# Nanobody mutations at the surface of a LAMTOR4 homolog

The surface covered by this nanobody combined a short helix and its flanking loops with a face of beta strands, mixing hydrophobic side chains, threonines and basic residues. It belonged to the target, an anthozoan homolog of the Ragulator complex protein LAMTOR4.

Target: MAGSTYGLDKIAGVQGYLVVNPDGAVLASSGDLENDEKTAGVIVDMLQTASMIPLSGDSSHSLKRLSVHFGNFVLMATVTNQRIFIVKRPTTETE

Starting nanobody: QVQLQESGGGLVQPGGSLRLSCAASGTTISDLILGWYRQAPGKERELVASILPGGDPSYAESVEGRFTISRDNVKNTLYLQMNSLKPEDTAMYYCRDFVNNSWGQGTQVTVSS

Backbone model:
Amino acid sequence: MAGSTYGLDKIAGVQGYLVVNPDGAVLASSGDLENDEKTAGVIVDMLQTASMIPLSGDSSHSLKRLSVHFGNFVLMATVTNQRIFIVKRPTTETE
Amino acid sequence: QVQLQESGGGLVQPGGSLRLSCAASGTTISDLILGWYRQAPGKERELVASILPGGDPSYAESVEGRFTISRDNVKNTLYLQMNSLKPEDTAMYYCRDFVNNSWGQGTQVTVSS
Repeated sequence: MAGSTYGLDKIAGVQGYLVVNPDGAVLASSGDLENDEKTAGVIVDMLQTASMIPLSGDSSHSLKRLSVHFGNFVLMATVTNQRIFIVKRPTTETE
Repeated sequence: QVQLQESGGGLVQPGGSLRLSCAASGTTISDLILGWYRQAPGKERELVASILPGGDPSYAESVEGRFTISRDNVKNTLYLQMNSLKPEDTAMYYCRDFVNNSWGQGTQVTVSS
């Protein structure tokens, strides 16, 4: 059972989270995203595809963040060198 | 290696204000999930404010409306503006980078008449 090792579940407004290896393995999860390997896989695939955008022809630009907006929630993915953090939070009225 | 350094603590009277700073090195804070924790003597460390990538802030109920978390991506610095300070806000304040699981050394805030 991957518990609250990262403490992200203590952040008000966080409905769930995933911590994912770049290879797609779920390292930790909580809340609405508990053990949600399908969502992790989809987000990793989206990040890989988005990294192919040929904006400059210069490989020094790296993808850092991806937000996926649904009707009543947002999935926010933050990319580090070794891990991907996916946070589910509700939308606000202005989104 | 990620390093975080807090500053801005001190002694202040009730009703006063302080702004805490957390300077980051070894990483760019715009991509991080960041937070401020506090720990009063004999108590557990508690999360008081956090900010997600994209700038969505969250607050503990005890500080909502009085504290404001923000970040300055140019200075690579996280801030906590603390207004209307109360004696119960007395604590050691720490910044935390949830992504790299890094903590600062802490800065003491003392609210006393």

All structures and binding outcomes here were predicted by a model, and none was measured experimentally. Numbering runs sequentially along each chain rather than following an antibody scheme.

At the start, the binder's CDR1 reached target K64 and R65, while CDR2 spanned target I11, M76 and R89. CDR3 touched both the target's N-terminal segment and its strands. Each design below was made by mutating the best design so far.

## The CDRs across the strands and helix

With V99N in CDR3, the binder was predicted to outperform the starting design by a wide margin. Valine had rested against target T80 and F85. Asparagine kept both contacts and added a hydrogen bond to target T78, suggesting that a compact amide suited this threonine-rich patch. V99N was carried forward.

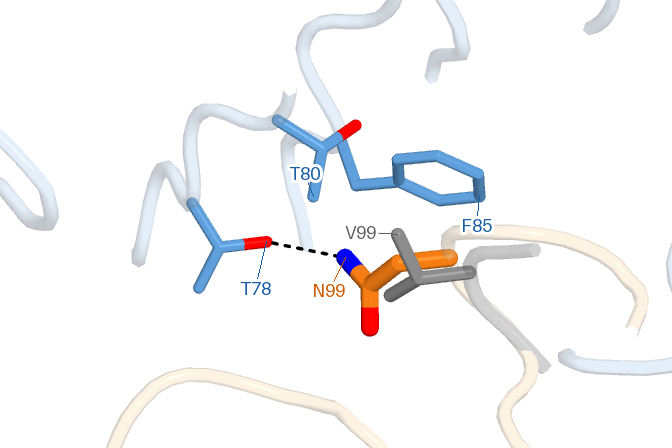
V99N beside target T78, T80 and F85, with the old side chain in gray, the new one in orange and target residues in blue. The close-ups each come from a single predicted structure, whose polar contacts are dashed; the discussion ignores those that don't recur across predictions.

The design with G55W in CDR2 and F98M in CDR3 was expected to bind much more weakly than the best design so far. Tryptophan leaned on target R89, which glycine had only grazed. Methionine kept phenylalanine's contacts with target L8 and I11 but lost G7, and binder S58 stopped packing against target A12. A flexible chain may have filled the site less well than a ring, but either mutation could have been responsible.

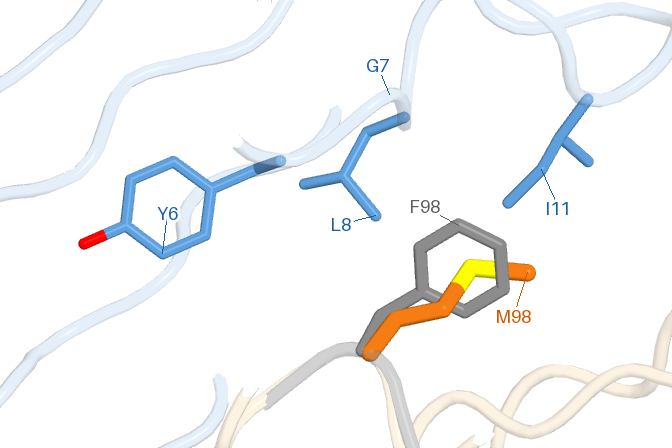
F98M with target Y6, G7, L8 and I11.

For D31G in CDR1, the predicted interface was much poorer. Aspartate had lain against target K64 and R65, forming a salt bridge with R65, whereas glycine only brushed target R65 and T78. Binder N99 also lost its hydrogen bond. This basic patch probably needed an acidic partner.

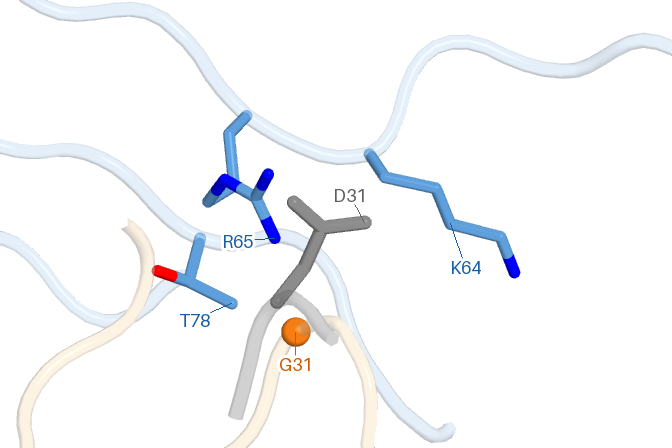
D31G with target K64, R65 and T78.

Between the N99S variant and the best design so far, the latter was by far the better predicted binder. The model could not place the variant reliably, leaving no new contacts to examine. Serine is polar too, but may have been too short to hydrogen-bond to target T78 while packing against T80 and F85.

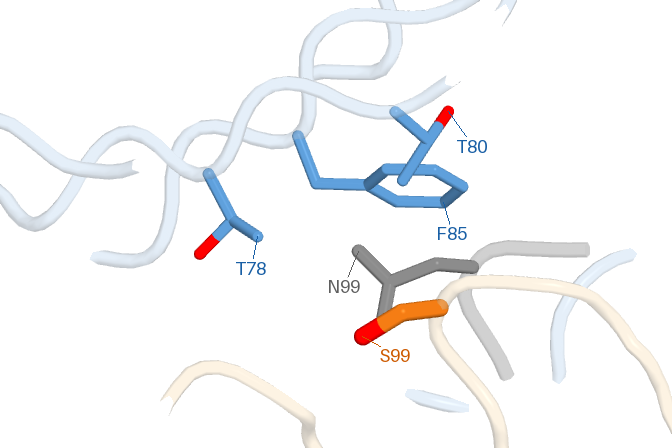
N99S with target T78, T80 and F85.

## The charged edges and the hydrophobic middle

With D56Y in CDR2, the binder was predicted to surpass the best design so far. In that design, aspartate made only glancing contact with target T92. Tyrosine packed against target R89 and T92 and hydrogen-bonded to R89 and E95, probably helped by its longer reach and hydroxyl group. The gain came even though binder N99 lost its bond to target T78, and D56Y was kept.

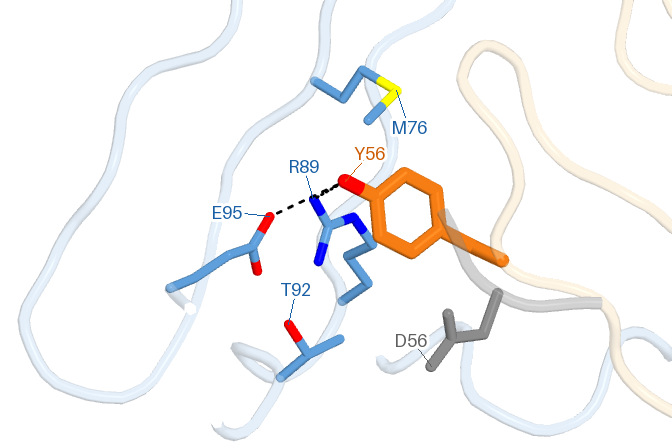
D56Y with target M76, R89, T92 and E95.

The design combining D31E and Y56D was expected to bind about as well as the best design so far. Glutamate preserved the salt bridge to target R65 and added packing against K64 and R65. The restored aspartate traded tyrosine's hydrogen bonds and T92 contact for a salt bridge with target R89. Since tyrosine had helped earlier, E31 may have offset its removal, although the two mutations were not separated here. Neither was retained.

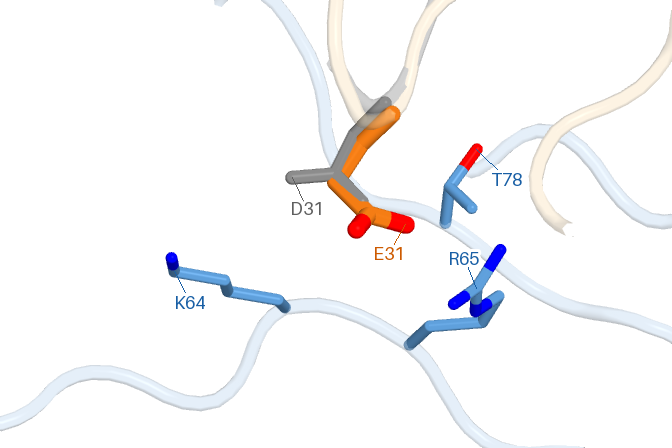
D31E with target K64, R65 and T78.

For F98Y together with N99D in CDR3, the computed interface was far worse. Phenylalanine had covered target G7, L8 and I11, and asparagine had sat against target T80 and F85, but the variant had no dependable placement. A hydroxyl near the hydrophobic helix or a charge near F85 could each have been costly to bury.

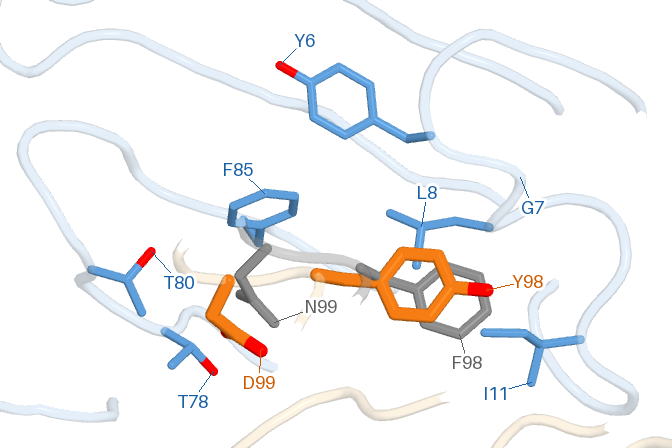
F98Y and N99D with target Y6, G7, L8, I11, T78, T80 and F85.

Between the best design so far and a variant with L52F and P57T in CDR2, the variant was the better predicted binder. Leucine had only skimmed target V14, V87 and R89, while phenylalanine settled against target I11, M76 and V87. Neither residue at position 57 made lasting contact with the target.

Nearby, binder D31 switched its salt bridge from target R65 to K64, binder P53 moved from target R65 and M76 to T78, and binder N99 gained a hydrogen bond to target T80. Fuller hydrophobic packing was a plausible explanation, but P57T could also have reshaped the loop. Both mutations were carried forward.

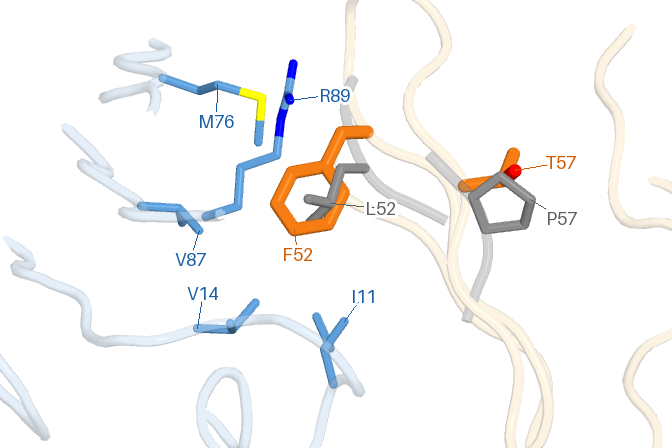
L52F and P57T with target I11, V14, M76, V87 and R89.

## CDR3 and CDR2 around the N-terminal segment and threonine patch

With R96W in CDR3, the binder was predicted to fall far behind the best design so far. Arginine had hydrogen-bonded to the backbone of target Y6, whereas tryptophan merely brushed target T5 and L8. Other contacts shifted, with binder L47 losing target K10 and binder F52 losing target I11. A long, flexible hydrogen-bond donor seemed better suited to holding this loop than a bulky ring.

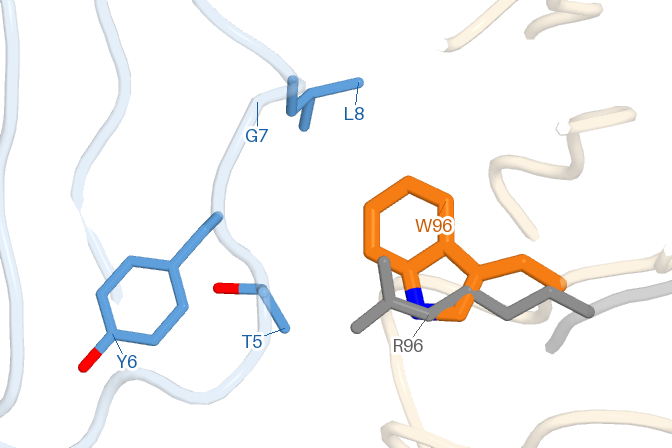
R96W with target T5, Y6, G7 and L8.

The N99W design was expected to bind much less tightly. It yielded no trustworthy arrangement on the target. Tryptophan was probably too large for the spot where asparagine had packed against target T80 and F85 and hydrogen-bonded to T80.

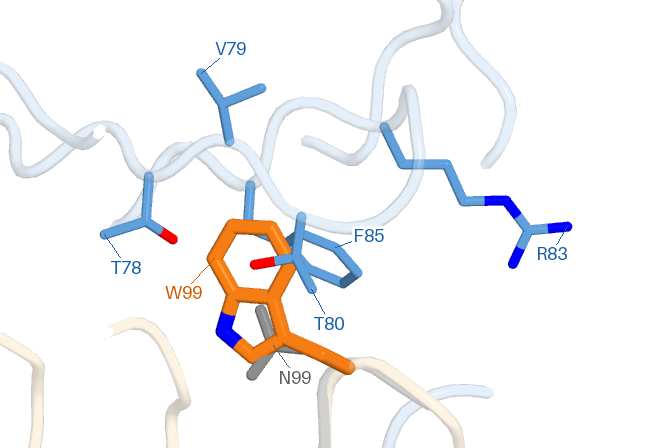
N99W laid onto the earlier design's pose, with target T78, V79, T80, R83 and F85.

For S50T in CDR2, the predicted interface was about as good as that of the best design so far. Serine and threonine both rested against target I11, so the extra methyl group apparently fitted without adding much. Serine stayed.

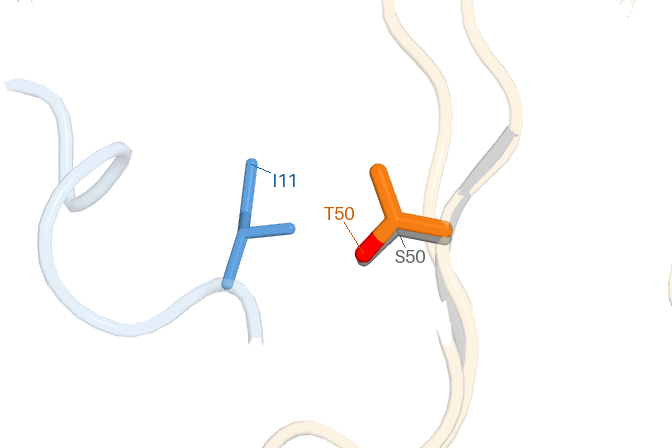
S50T with target I11.

Between the N99Y variant and the best design so far, the prediction strongly favored the latter. Tyrosine lay against target T78, T80 and F85 but lost the hydrogen bond to T80, and binder P53 lost contact with target T78. Broader packing apparently could not replace the fit of a small amide.

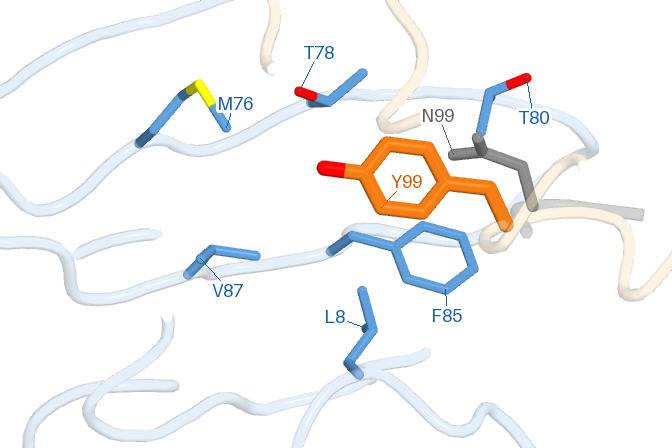
N99Y with target L8, M76, T78, T80, F85 and V87.

With S50R in CDR2 and R96H in CDR3, the binder was predicted to be heavily outperformed. The model found no convincing way to seat it. Arginine may have crowded target I11, where serine had sat, and histidine may have been too short to keep the bond to the backbone of target Y6. Their effects could not be separated.

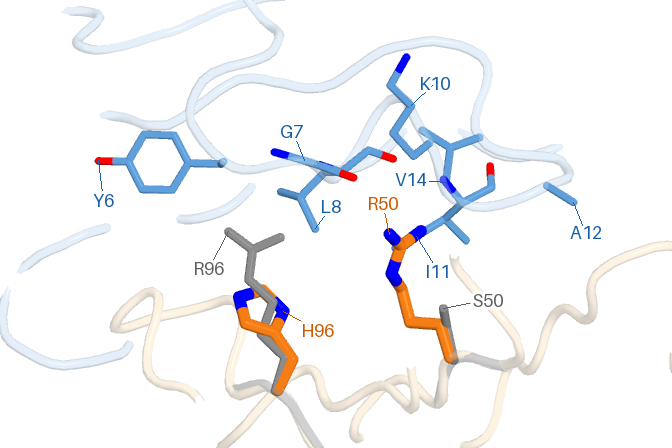
S50R and R96H laid onto the earlier design's pose, with target Y6, G7, L8, K10, I11, A12 and V14.

The design carrying F52Y and N99G was expected to bind far more weakly than the best design so far. Its position on the target was uncertain. Tyrosine would have brought a hydroxyl toward the hydrophobic target residues I11, M76 and V87, while glycine removed the side chain that had engaged target T80 and F85. Either could have explained the loss.

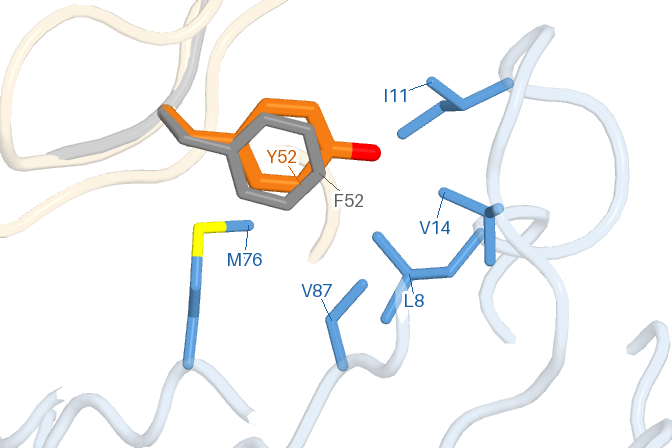
F52Y laid onto the earlier design's pose, with target L8, I11, V14, M76 and V87.

## CDR1 and the neighboring CDR3 contacts

For I33V in CDR1, the predicted interface was much worse. Isoleucine had packed against target L8, and the valine variant could not be placed with confidence. Removing one carbon may have left a gap, though that single contact did not fully explain so large an effect.

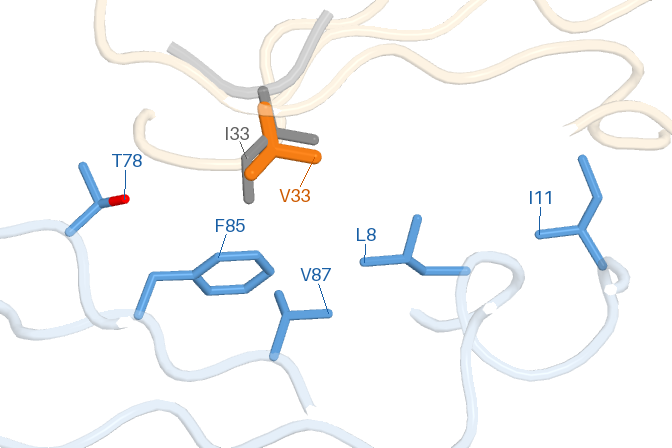
I33V with target L8, I11, T78, F85 and V87.

Between the best design so far and a variant with L32A and N99V, the variant was much the weaker predicted binder. Leucine in CDR1 had just grazed target T80, and alanine made no consistent contact. Valine packed against target T78 and F85 but lost the hydrogen bond to T80. This agreed with asparagine's earlier advantage over valine, although L32A may have contributed.

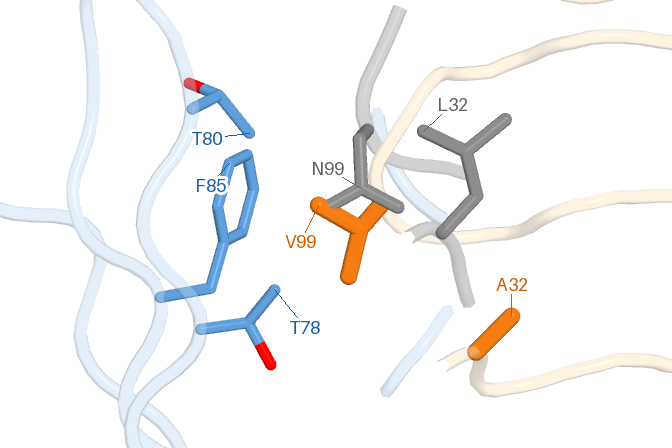
N99V and L32A with target T78, T80 and F85.

With L32E and F98S, the binder was predicted to trail the best design so far by a long way. No reliable complex emerged. Serine removed the ring that had covered target G7, L8 and I11, and glutamate introduced a charge where leucine had lightly touched target T80. Lost hydrophobic packing was a plausible cause, but neither mutation was tested alone.

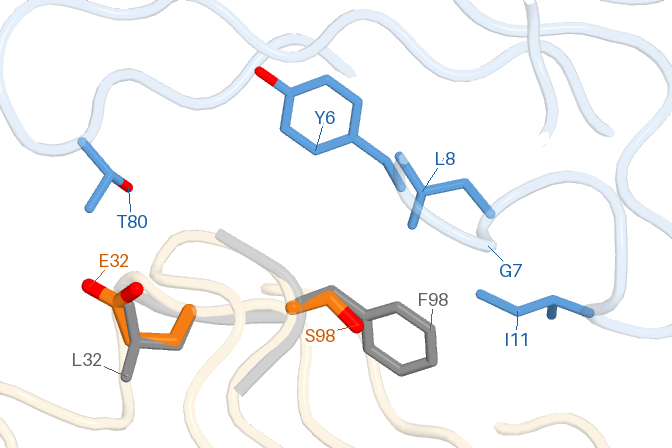
F98S and L32E laid onto the earlier design's pose, with target Y6, G7, L8, I11 and T80.

## What this surface asks of a binder

The best design overall carried L52F, D56Y, P57T and V99N. It was predicted to bind far better than the starting nanobody, with a confidently modelled interface.

Final nanobody: QVQLQESGGGLVQPGGSLRLSCAASGTTISDLILGWYRQAPGKERELVASIFPGGYTSYAESVEGRFTISRDNVKNTLYLQMNSLKPEDTAMYYCRDFNNNSWGQGTQVTVSS

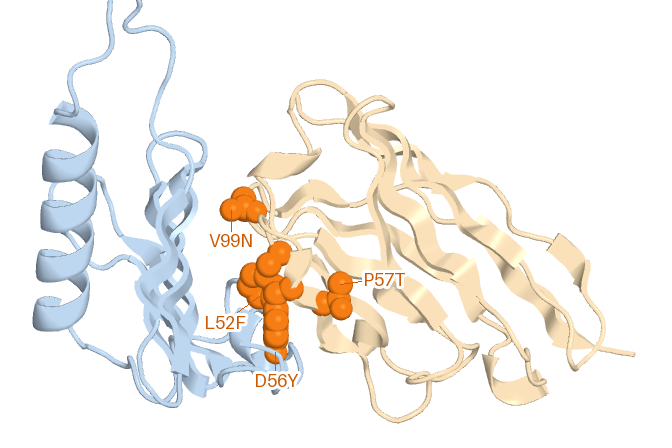
The final complex, with the target in pale blue, the binder in pale orange and side chains that differ from the start as orange spheres.

The predictions favored hydrophobic coverage of target L8, I11, M76 and V87, supplied by binder I33, F52 and F98 with framework L47 alongside. Evidence was most direct for I33, since the phenylalanines were only changed in combination with other mutations. A small serine or threonine suited binder position 50.

Around that core, the predictions favored specific polar partners: asparagine at binder position 99 for target T78, T80 and F85, arginine at 96 for the target Y6 backbone, and an acid at 31 for target K64 and R65. Tyrosine at 56 suited the edge around target R89 and T92.

The changes to avoid, by these predictions, were shortening I33, stripping the side chain from position 31, putting tryptophan at 96, and replacing N99 with something smaller, aromatic or purely hydrophobic. Designs that added polarity at 52 or 98, or arginine at 50, also fared poorly in the model, though always alongside a second mutation.